# Side-chain edits in a minibinder against a DUF1330 protein

The target was a DUF1330 domain-containing protein from unclassified Alphaproteobacteria.

Target sequence: MKRYTTAALAALAGAAIGGLTVQAIHAQAKPPVAYHIAEIDVANEDVFSKQWVPKADETVIASGGVYLVRSTNIERIEGAAPKRLLITKWDNIDKLTAWRVSEAYLKTLPLLDKAAKSVRSYAVEGVN

Starting binder sequence: MFLKKLYENRGEFSLRRVRDQLEFLLRAYAKANGLPNDEAAIEALPADDQARARGLVAYVEENS

This is the structural model for those sequences.
């Protein structure tokens, strides 16, 4: 009976997006928040900061995400640390997924490919 | 929709980007539809998107 939103389905399949509401038989469990984490090694700072970041930020804001971290000031404690870390927070994994597969975000990625030597990104649900 | 743009612009991304984006999209689609794997997800896509997914798989393999 858990009906996740069909927003991710409609976005992936190109189907009509209407009716993407979750109906809960009971409010037993609120989905946990989700985090998108990107570790980026930047080769071209001007393309990154002046071209990609503003466009990517627009997609995050429009999709309901919030930046928690965007930093090169990373204190290494143990093992290798990334050169730059970006973390956005989302109401749930479905909203994160819809953003990450959105046409708006995809259109930014050629700029990121030009700006970055390497990117590692992943999503994880929080404890809440 | 995402799949259409990924396919049409595949030459603008690195091969790793194309592969990783396609795999994430297929996993998300499979999860949304209760499907067991990426191949089942491709089979379940509308016809145009199925062709695009298969074209992207071939593109990555041919240029690897």
């Amino acid at each position: 009976m858990k009906r996740y939103t069909t927003a991710a389905l409609a976005a992936l399949a190109g189907a009509a997006i209407g009716g993407l509401t979750v109906q809960a038989i009971h409010a037993q469990a609120k989905p946990p928040v989700a985090y998108h984490i990107a570790e980026i090694d930047v080769a071209n700072e001007d393309v990154f900061s002046k071209q990609w970041v503003p466009k990517a930020d627009e997609t995050v804001i429009a999709s309901g995400g919030v930046y928690l971290v965007r930093s090169t000031n990373i204190e290494r404690i143990e093992g290798a640390a990334p050169k730059r870390l970006l973390i956005t927070k989302w109401d749930n994994i479905d909203k994160l997924t819809a953003w990450r597969v959105s046409e708006a975000y995809l259109k930014t990625l050629p700029l990121l490919d030009k700006a970055a030597k390497s990117v590692r990104s992943y999503a994880v649900e929080g404890v809440n | 929709m995402f799949l259409k743009k990924l396919y049409e612009n595949r030459g603008e991304f690195s091969l790793r980007r194309v592969r990783d984006q396609l795999e994430f999209l297929l996993r998300a689609y499979a999860k949304a539809n209760g499907l067991p794997n990426d191949e089942a997800a491709i089979e379940a896509l509308p016809a145009d998107d199925q062709a695009r997914a298969r074209g992207l798989v071939a593109y990555v393999e041919e240029n690897s």

All structures and binding outcomes described here were computed predictions, with nothing measured at the bench.

## 1. F13W+Y29H+D49W

The candidate F13W+Y29H+D49W was predicted to impair binding severely, so the starting design remained the parent sequence. From a binder loop, F13 had nestled against target L106, L109 and P110, while Y29 in helix 2 had touched target L9, and D49 had made no lasting contact. The candidate could not be placed reliably on the target. Tryptophan may have been too bulky for the patch under F13, but the three edits were not tested separately.

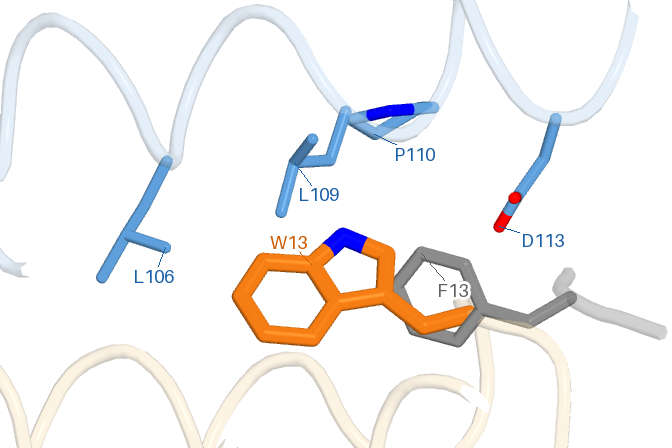
F13W is shown with target L106, L109, P110 and D113, with the old side chain in gray, the new one in orange and target residues in blue. Only one of the repeated predictions is pictured each time, with dashes for its possible hydrogen bonds; some don't hold up in repeat predictions, and the text doesn't count them.

## 2. R17T

With R17T, predicted binding was greatly improved, and this candidate became the parent sequence. The arginine, in binder helix 2, had lain against target L109 and formed a salt bridge with D113, but it had also brought its positive charge near target R100. Threonine kept the L109 contact and hydrogen-bonded to D113, plausibly relieving that repulsion. The binder also shifted: its R16 took over the salt bridge to D113, S14 added a hydrogen bond to the same aspartate, and F2 reached target S102.

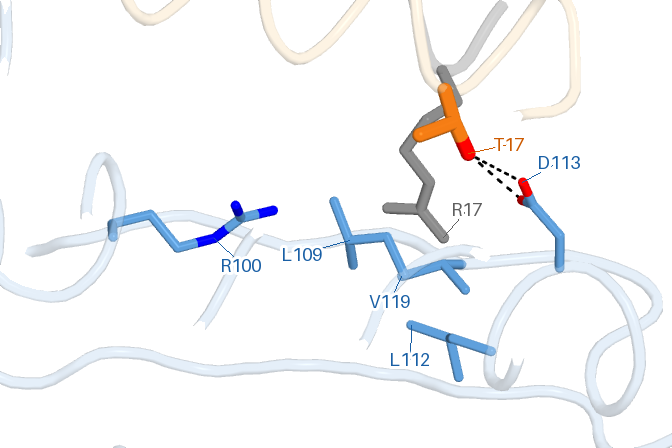
R17T is shown with target R100, L109, L112, D113 and V119.

## 3. T17K

T17K was predicted to be strongly deleterious and was dropped. Threonine had engaged both L109 and D113 of the target, whereas the lysine candidate gave no dependable binding geometry. Restoring a long, positive side chain probably upset the arrangement that threonine had allowed around D113.

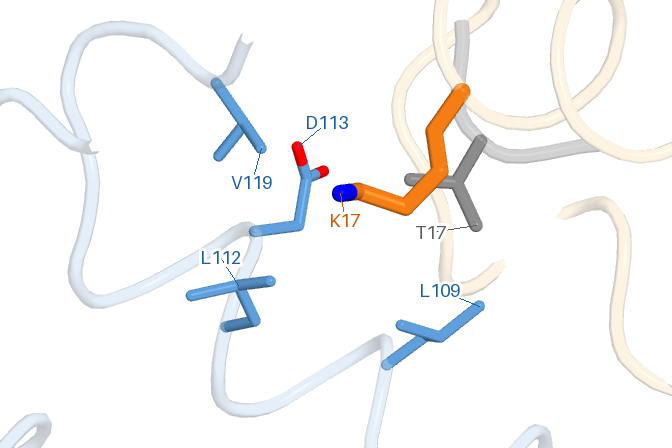
T17K appears beside target L109, L112, D113 and V119.

## 4. L25Y

L25Y was predicted to improve binding substantially and was carried forward. Leucine and tyrosine, in binder helix 2, both rested on target V101, and elsewhere binder F2 lost its contact with target S102. An aromatic ring may have covered the valine more fully, although the contacts alone did not explain so large a gain.

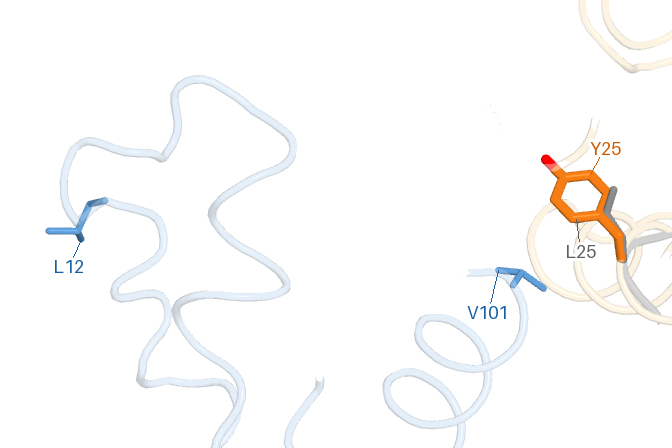
L25Y is drawn with target L12 and V101.

## 5. T17K

When T17K was tried again, now alongside binder Y25, predicted binding was reduced, and threonine stayed. This time the lysine could be modelled against target L109 and D113, with a salt bridge replacing the threonine's hydrogen bond to the aspartate. Charge pairing was apparently not enough, perhaps because a long, flexible chain was harder to accommodate here than a compact one.

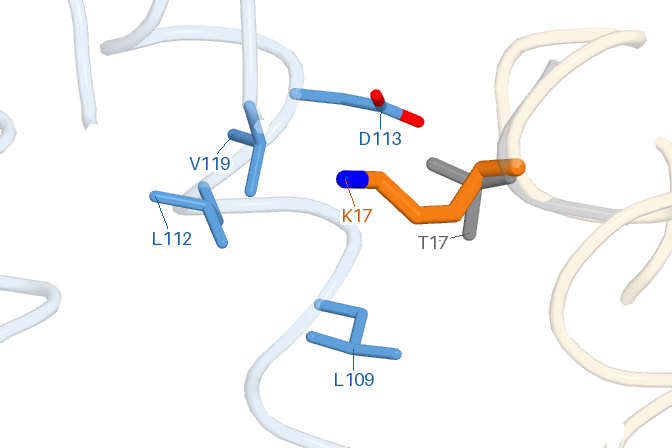
T17K is shown among target L109, L112, D113 and V119.

## 6. T17Y

Predicted binding was sharply reduced by T17Y, which was discarded. No trustworthy complex emerged, so the fate of the threonine's contacts with target L109 and D113 could not be read. Both side chains carry a hydroxyl, but tyrosine holds it at the far end of a large ring, suggesting that size and reach were the problem.

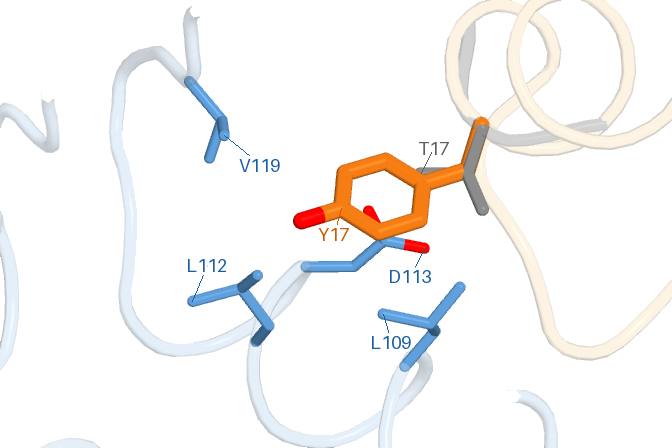
T17Y, with the variant laid onto the earlier design's pose, is shown with target L109, L112, D113 and V119.

## 7. F2Y+F24L

The pair F2Y+F24L was predicted to be neutral, and the parent sequence stood. In binder helix 1, Y2 kept the phenylalanine's contacts with target V101 and L106 and added S102. In helix 2, the smaller L24 still met target R100 and V101 but no longer reached T97, and the binder settled in a different position. A gain and a loss may have cancelled, or both edits may simply have been tolerated.

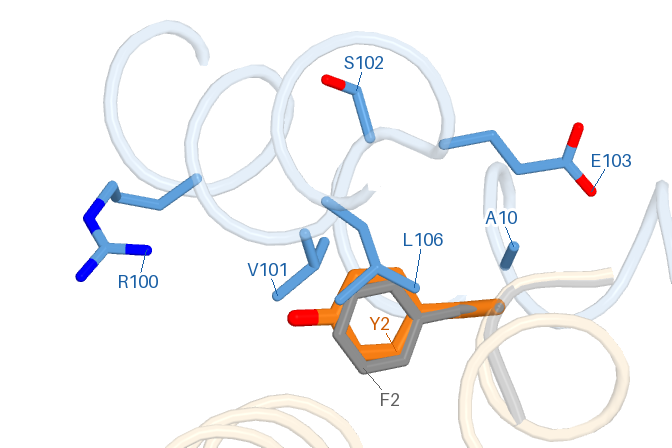
F2Y, with the old binder laid onto the new pose, is shown with target A10, R100, V101, S102, E103 and L106.

## 8. Y25W

Y25W left predicted binding essentially unchanged and was not adopted. Tryptophan lay on target V101 as tyrosine had, without finding another partner. This suggested that either aromatic face could cover the valine, and that the tyrosine hydroxyl was not essential.

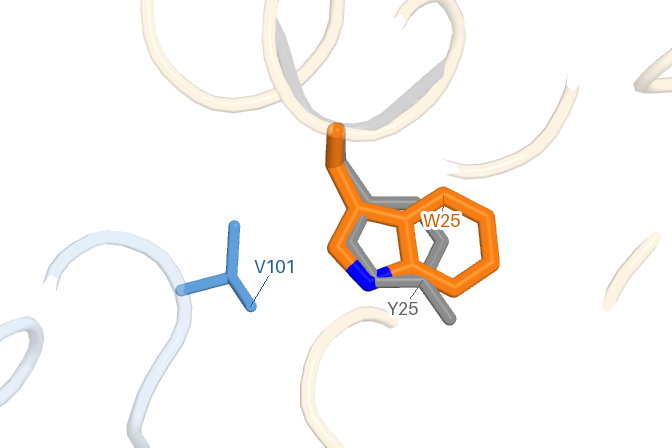
Y25W appears next to target V101.

## 9. F2L+K5E

Predicted binding was about the same with F2L+K5E, so neither edit was kept. Binder L2 held on to target V101 but lost L106. At position 5, also in helix 1, lysine had touched only target E103; glutamate spread across E103, L106 and K107, while placing its negative charge close to that of E103. Binder Q21 also gained a contact with L106. The added packing may have offset the repulsion and the loss of the ring.

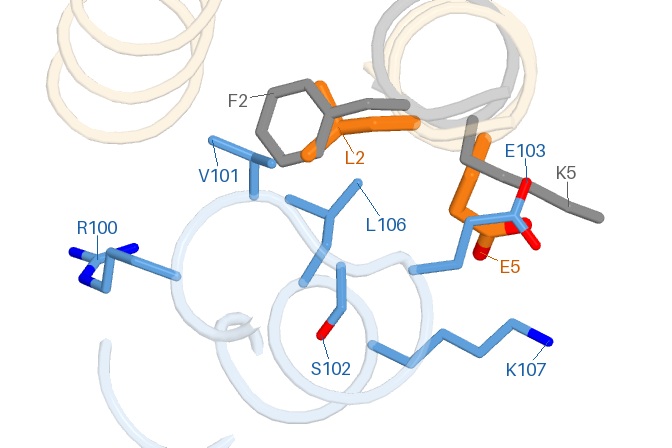
F2L+K5E is shown with target R100, V101, S102, E103, L106 and K107.

## 10. E12V+F24Q

E12V+F24Q was predicted to be highly deleterious and was set aside. Binder E12 had only grazed target P110, whereas F24 had spanned T97, R100 and V101. The candidate had no convincing bound arrangement. Replacing that broad hydrophobic ring with a polar amide seemed the likelier cause, since leucine had been tolerated there, but E12V could not be excluded.

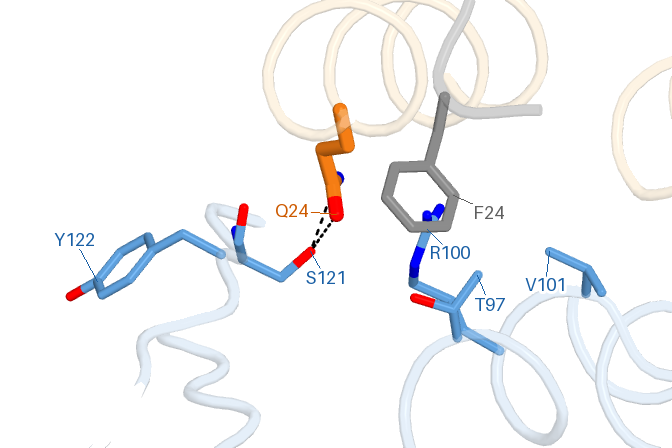
F24Q is drawn with target T97, R100, V101, S121 and Y122.

## 11. M1S+N9M

M1S+N9M was predicted to be beneficial and became the parent sequence. At the binder's N-terminus, the methionine's packing against target E103 gave way to a backbone hydrogen bond from S1. In helix 1, N9 had lacked a stable partner, but M9 reached target K107 and P110, whose aliphatic carbons suit a flexible, nonpolar side chain. Binder K5 also came against target L106 and K107, close to the latter's like charge. Either edit could have supplied the gain.

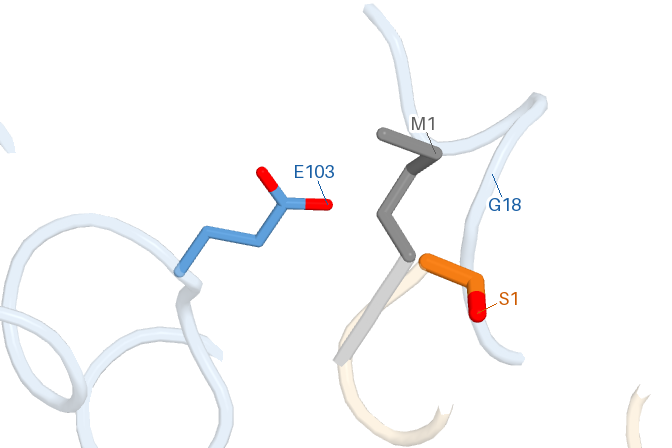
M1S, with the old binder laid onto the new pose, is shown with target G18 and E103.

## 12. K5M+T17H

The combination K5M+T17H was predicted to impair binding and was not retained. Binder M5 preserved the contacts with target E103, L106 and K107 without the lysine's charge. H17 still touched target L109 and hydrogen-bonded to D113, and it added packing against L112 and D113, yet binder M9 lost both K107 and P110. The larger ring at position 17 may have disturbed the fit, though its effect was not isolated.

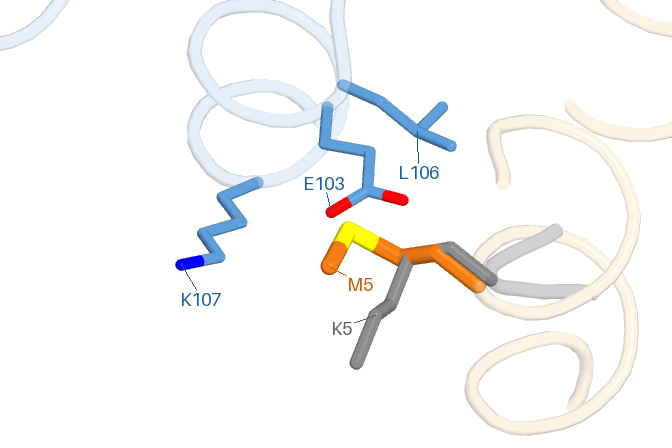
K5M appears with target E103, L106 and K107.

## 13. N33E

N33E was predicted to be neutral, leaving the parent sequence in place. The asparagine, in binder helix 2, had made no persistent contact, and glutamate only brushed target A11 and L12. Neither nonpolar residue offered the carboxylate a partner, which probably explained the lack of effect.

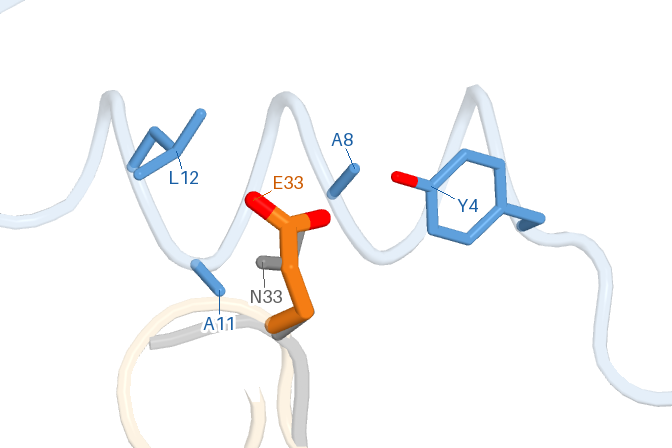
N33E, with the old binder laid onto the new pose, is shown with target Y4, A8, A11 and L12.

## 14. K5D+Y25L+K31V

With K5D+Y25L+K31V, predicted binding was greatly reduced, and the candidate was rejected. Binder D5 gave up the lysine's packing on target E103, L106 and K107 and put a negative charge near E103. L25 no longer held target V101, and position 31 had no regular target partner before or after. Undoing the favorable L25Y edit probably contributed, as may the short aspartate, which incurred the same kind of repulsion as glutamate without its packing.

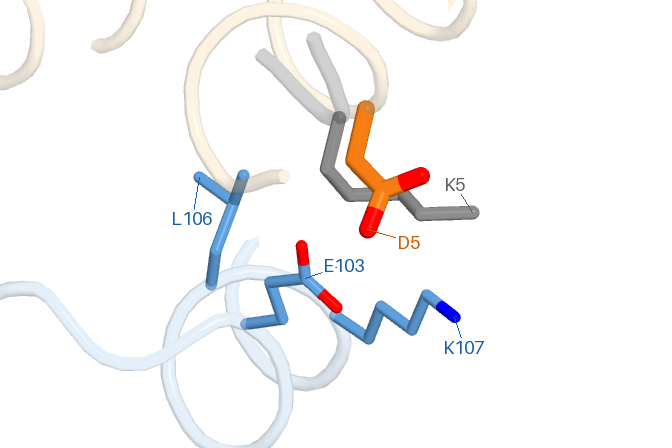
K5D is shown beside target E103, L106 and K107.

## 15. Q21T+A32R

Q21T+A32R made no appreciable difference to predicted binding and was not carried forward. In binder helix 2, Q21 had hydrogen-bonded to target R100 and leaned on L109, whereas threonine only skimmed L106 and L109. Position 32 stayed unengaged. Elsewhere, binder F2 gained target S102, and S1 lost its backbone bond to E103. The hydrogen bond to R100 therefore looked dispensable.

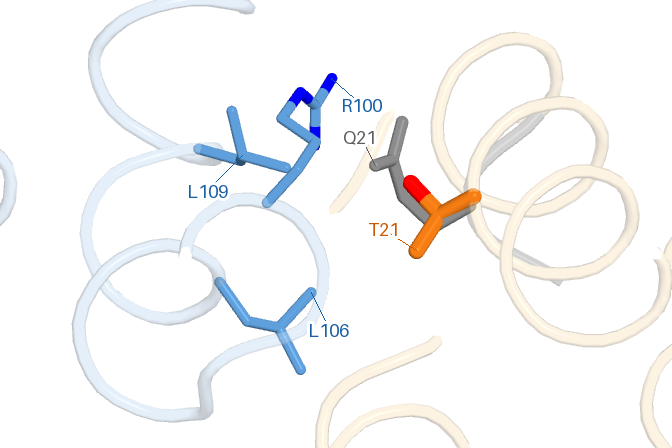
Q21T is drawn with target R100, L106 and L109.

## 16. K5V+N33H+D38E

K5V+N33H+D38E was predicted to improve binding, and all three edits entered the parent sequence. Binder V5 kept the contacts with target E103, L106 and K107 while removing the positive charge beside K107. H33 made only glancing contact with target A13, and position 38, in helix 3, had no consistent partner in either form. Binder E12 and Q21 gained packing on target P110 and L106, respectively. Valine was the most plausible contributor, being uncharged between an acidic and a basic residue, but it was never tested alone.

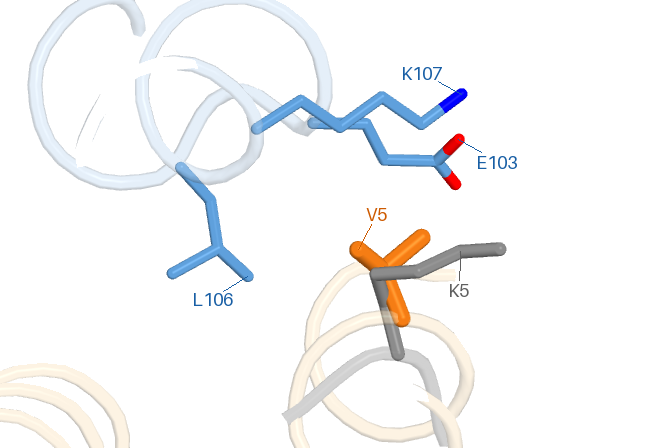
K5V appears among target E103, L106 and K107.

## 17. Q21S

Predicted binding was effectively unchanged by Q21S, so glutamine was kept. The short serine lost the hydrogen bond to target R100 and scarcely reached L106 and L109. The binder shifted, and its E12 came away from target P110. That these losses cost so little suggested again that position 21 contributed less than its contacts implied.

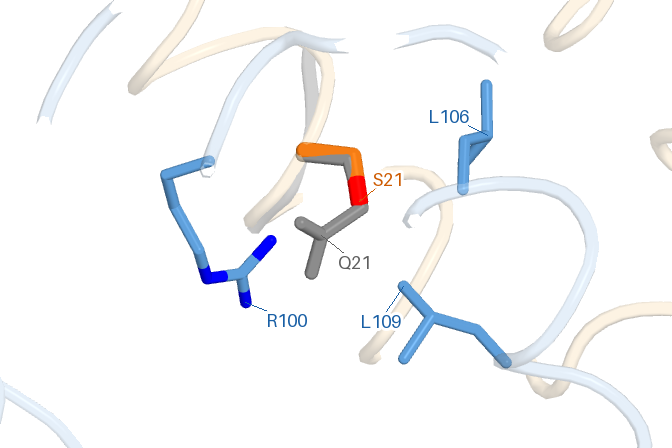
Q21S is shown with target R100, L106 and L109.

## The best design and what the predictions favored

Candidate 16 was the best overall, with predicted binding greatly improved over the start and a confidently modelled interface. It carried M1S+K5V+N9M+T17 in place of R17, together with L25Y+N33H+D38E.

Final binder sequence: SFLKVLYEMRGEFSLRTVRDQLEFYLRAYAKAHGLPNEEAAIEALPADDQARARGLVAYVEENS

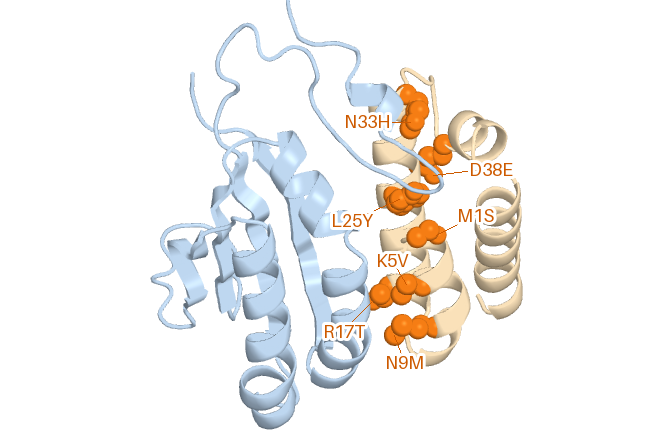
The whole final complex is shown with the target in pale blue, the binder in pale orange and the side chains that differ from the start as orange spheres.

The predictions favored a binder that laid nonpolar side chains along the target's largely helical surface from T97 to P110. Binder F2, V5, L6 and F13 gathered around target L106, with F13 also covering L109 and P110, and M9 resting on K107. From helix 2, F24 spanned target T97, R100 and V101. Leucine appeared acceptable at binder positions 2 and 24, while position 25 did best with an aromatic ring, tyrosine or tryptophan, over V101.

The polar anchor was target D113, hydrogen-bonded by binder S14 and T17. Position 17 showed the clearest preference, for small, uncharged threonine over arginine, lysine, tyrosine and probably histidine. Position 5, between target E103 and K107, seemed best served by a compact nonpolar residue, whereas position 21 tolerated smaller polar ones and position 33 was peripheral.

The predictions argued most firmly against long or bulky side chains at binder position 17. Aspartate at 5, tryptophan at 13 and glutamine at 24 also looked worth avoiding, though each was seen only in combination with other edits.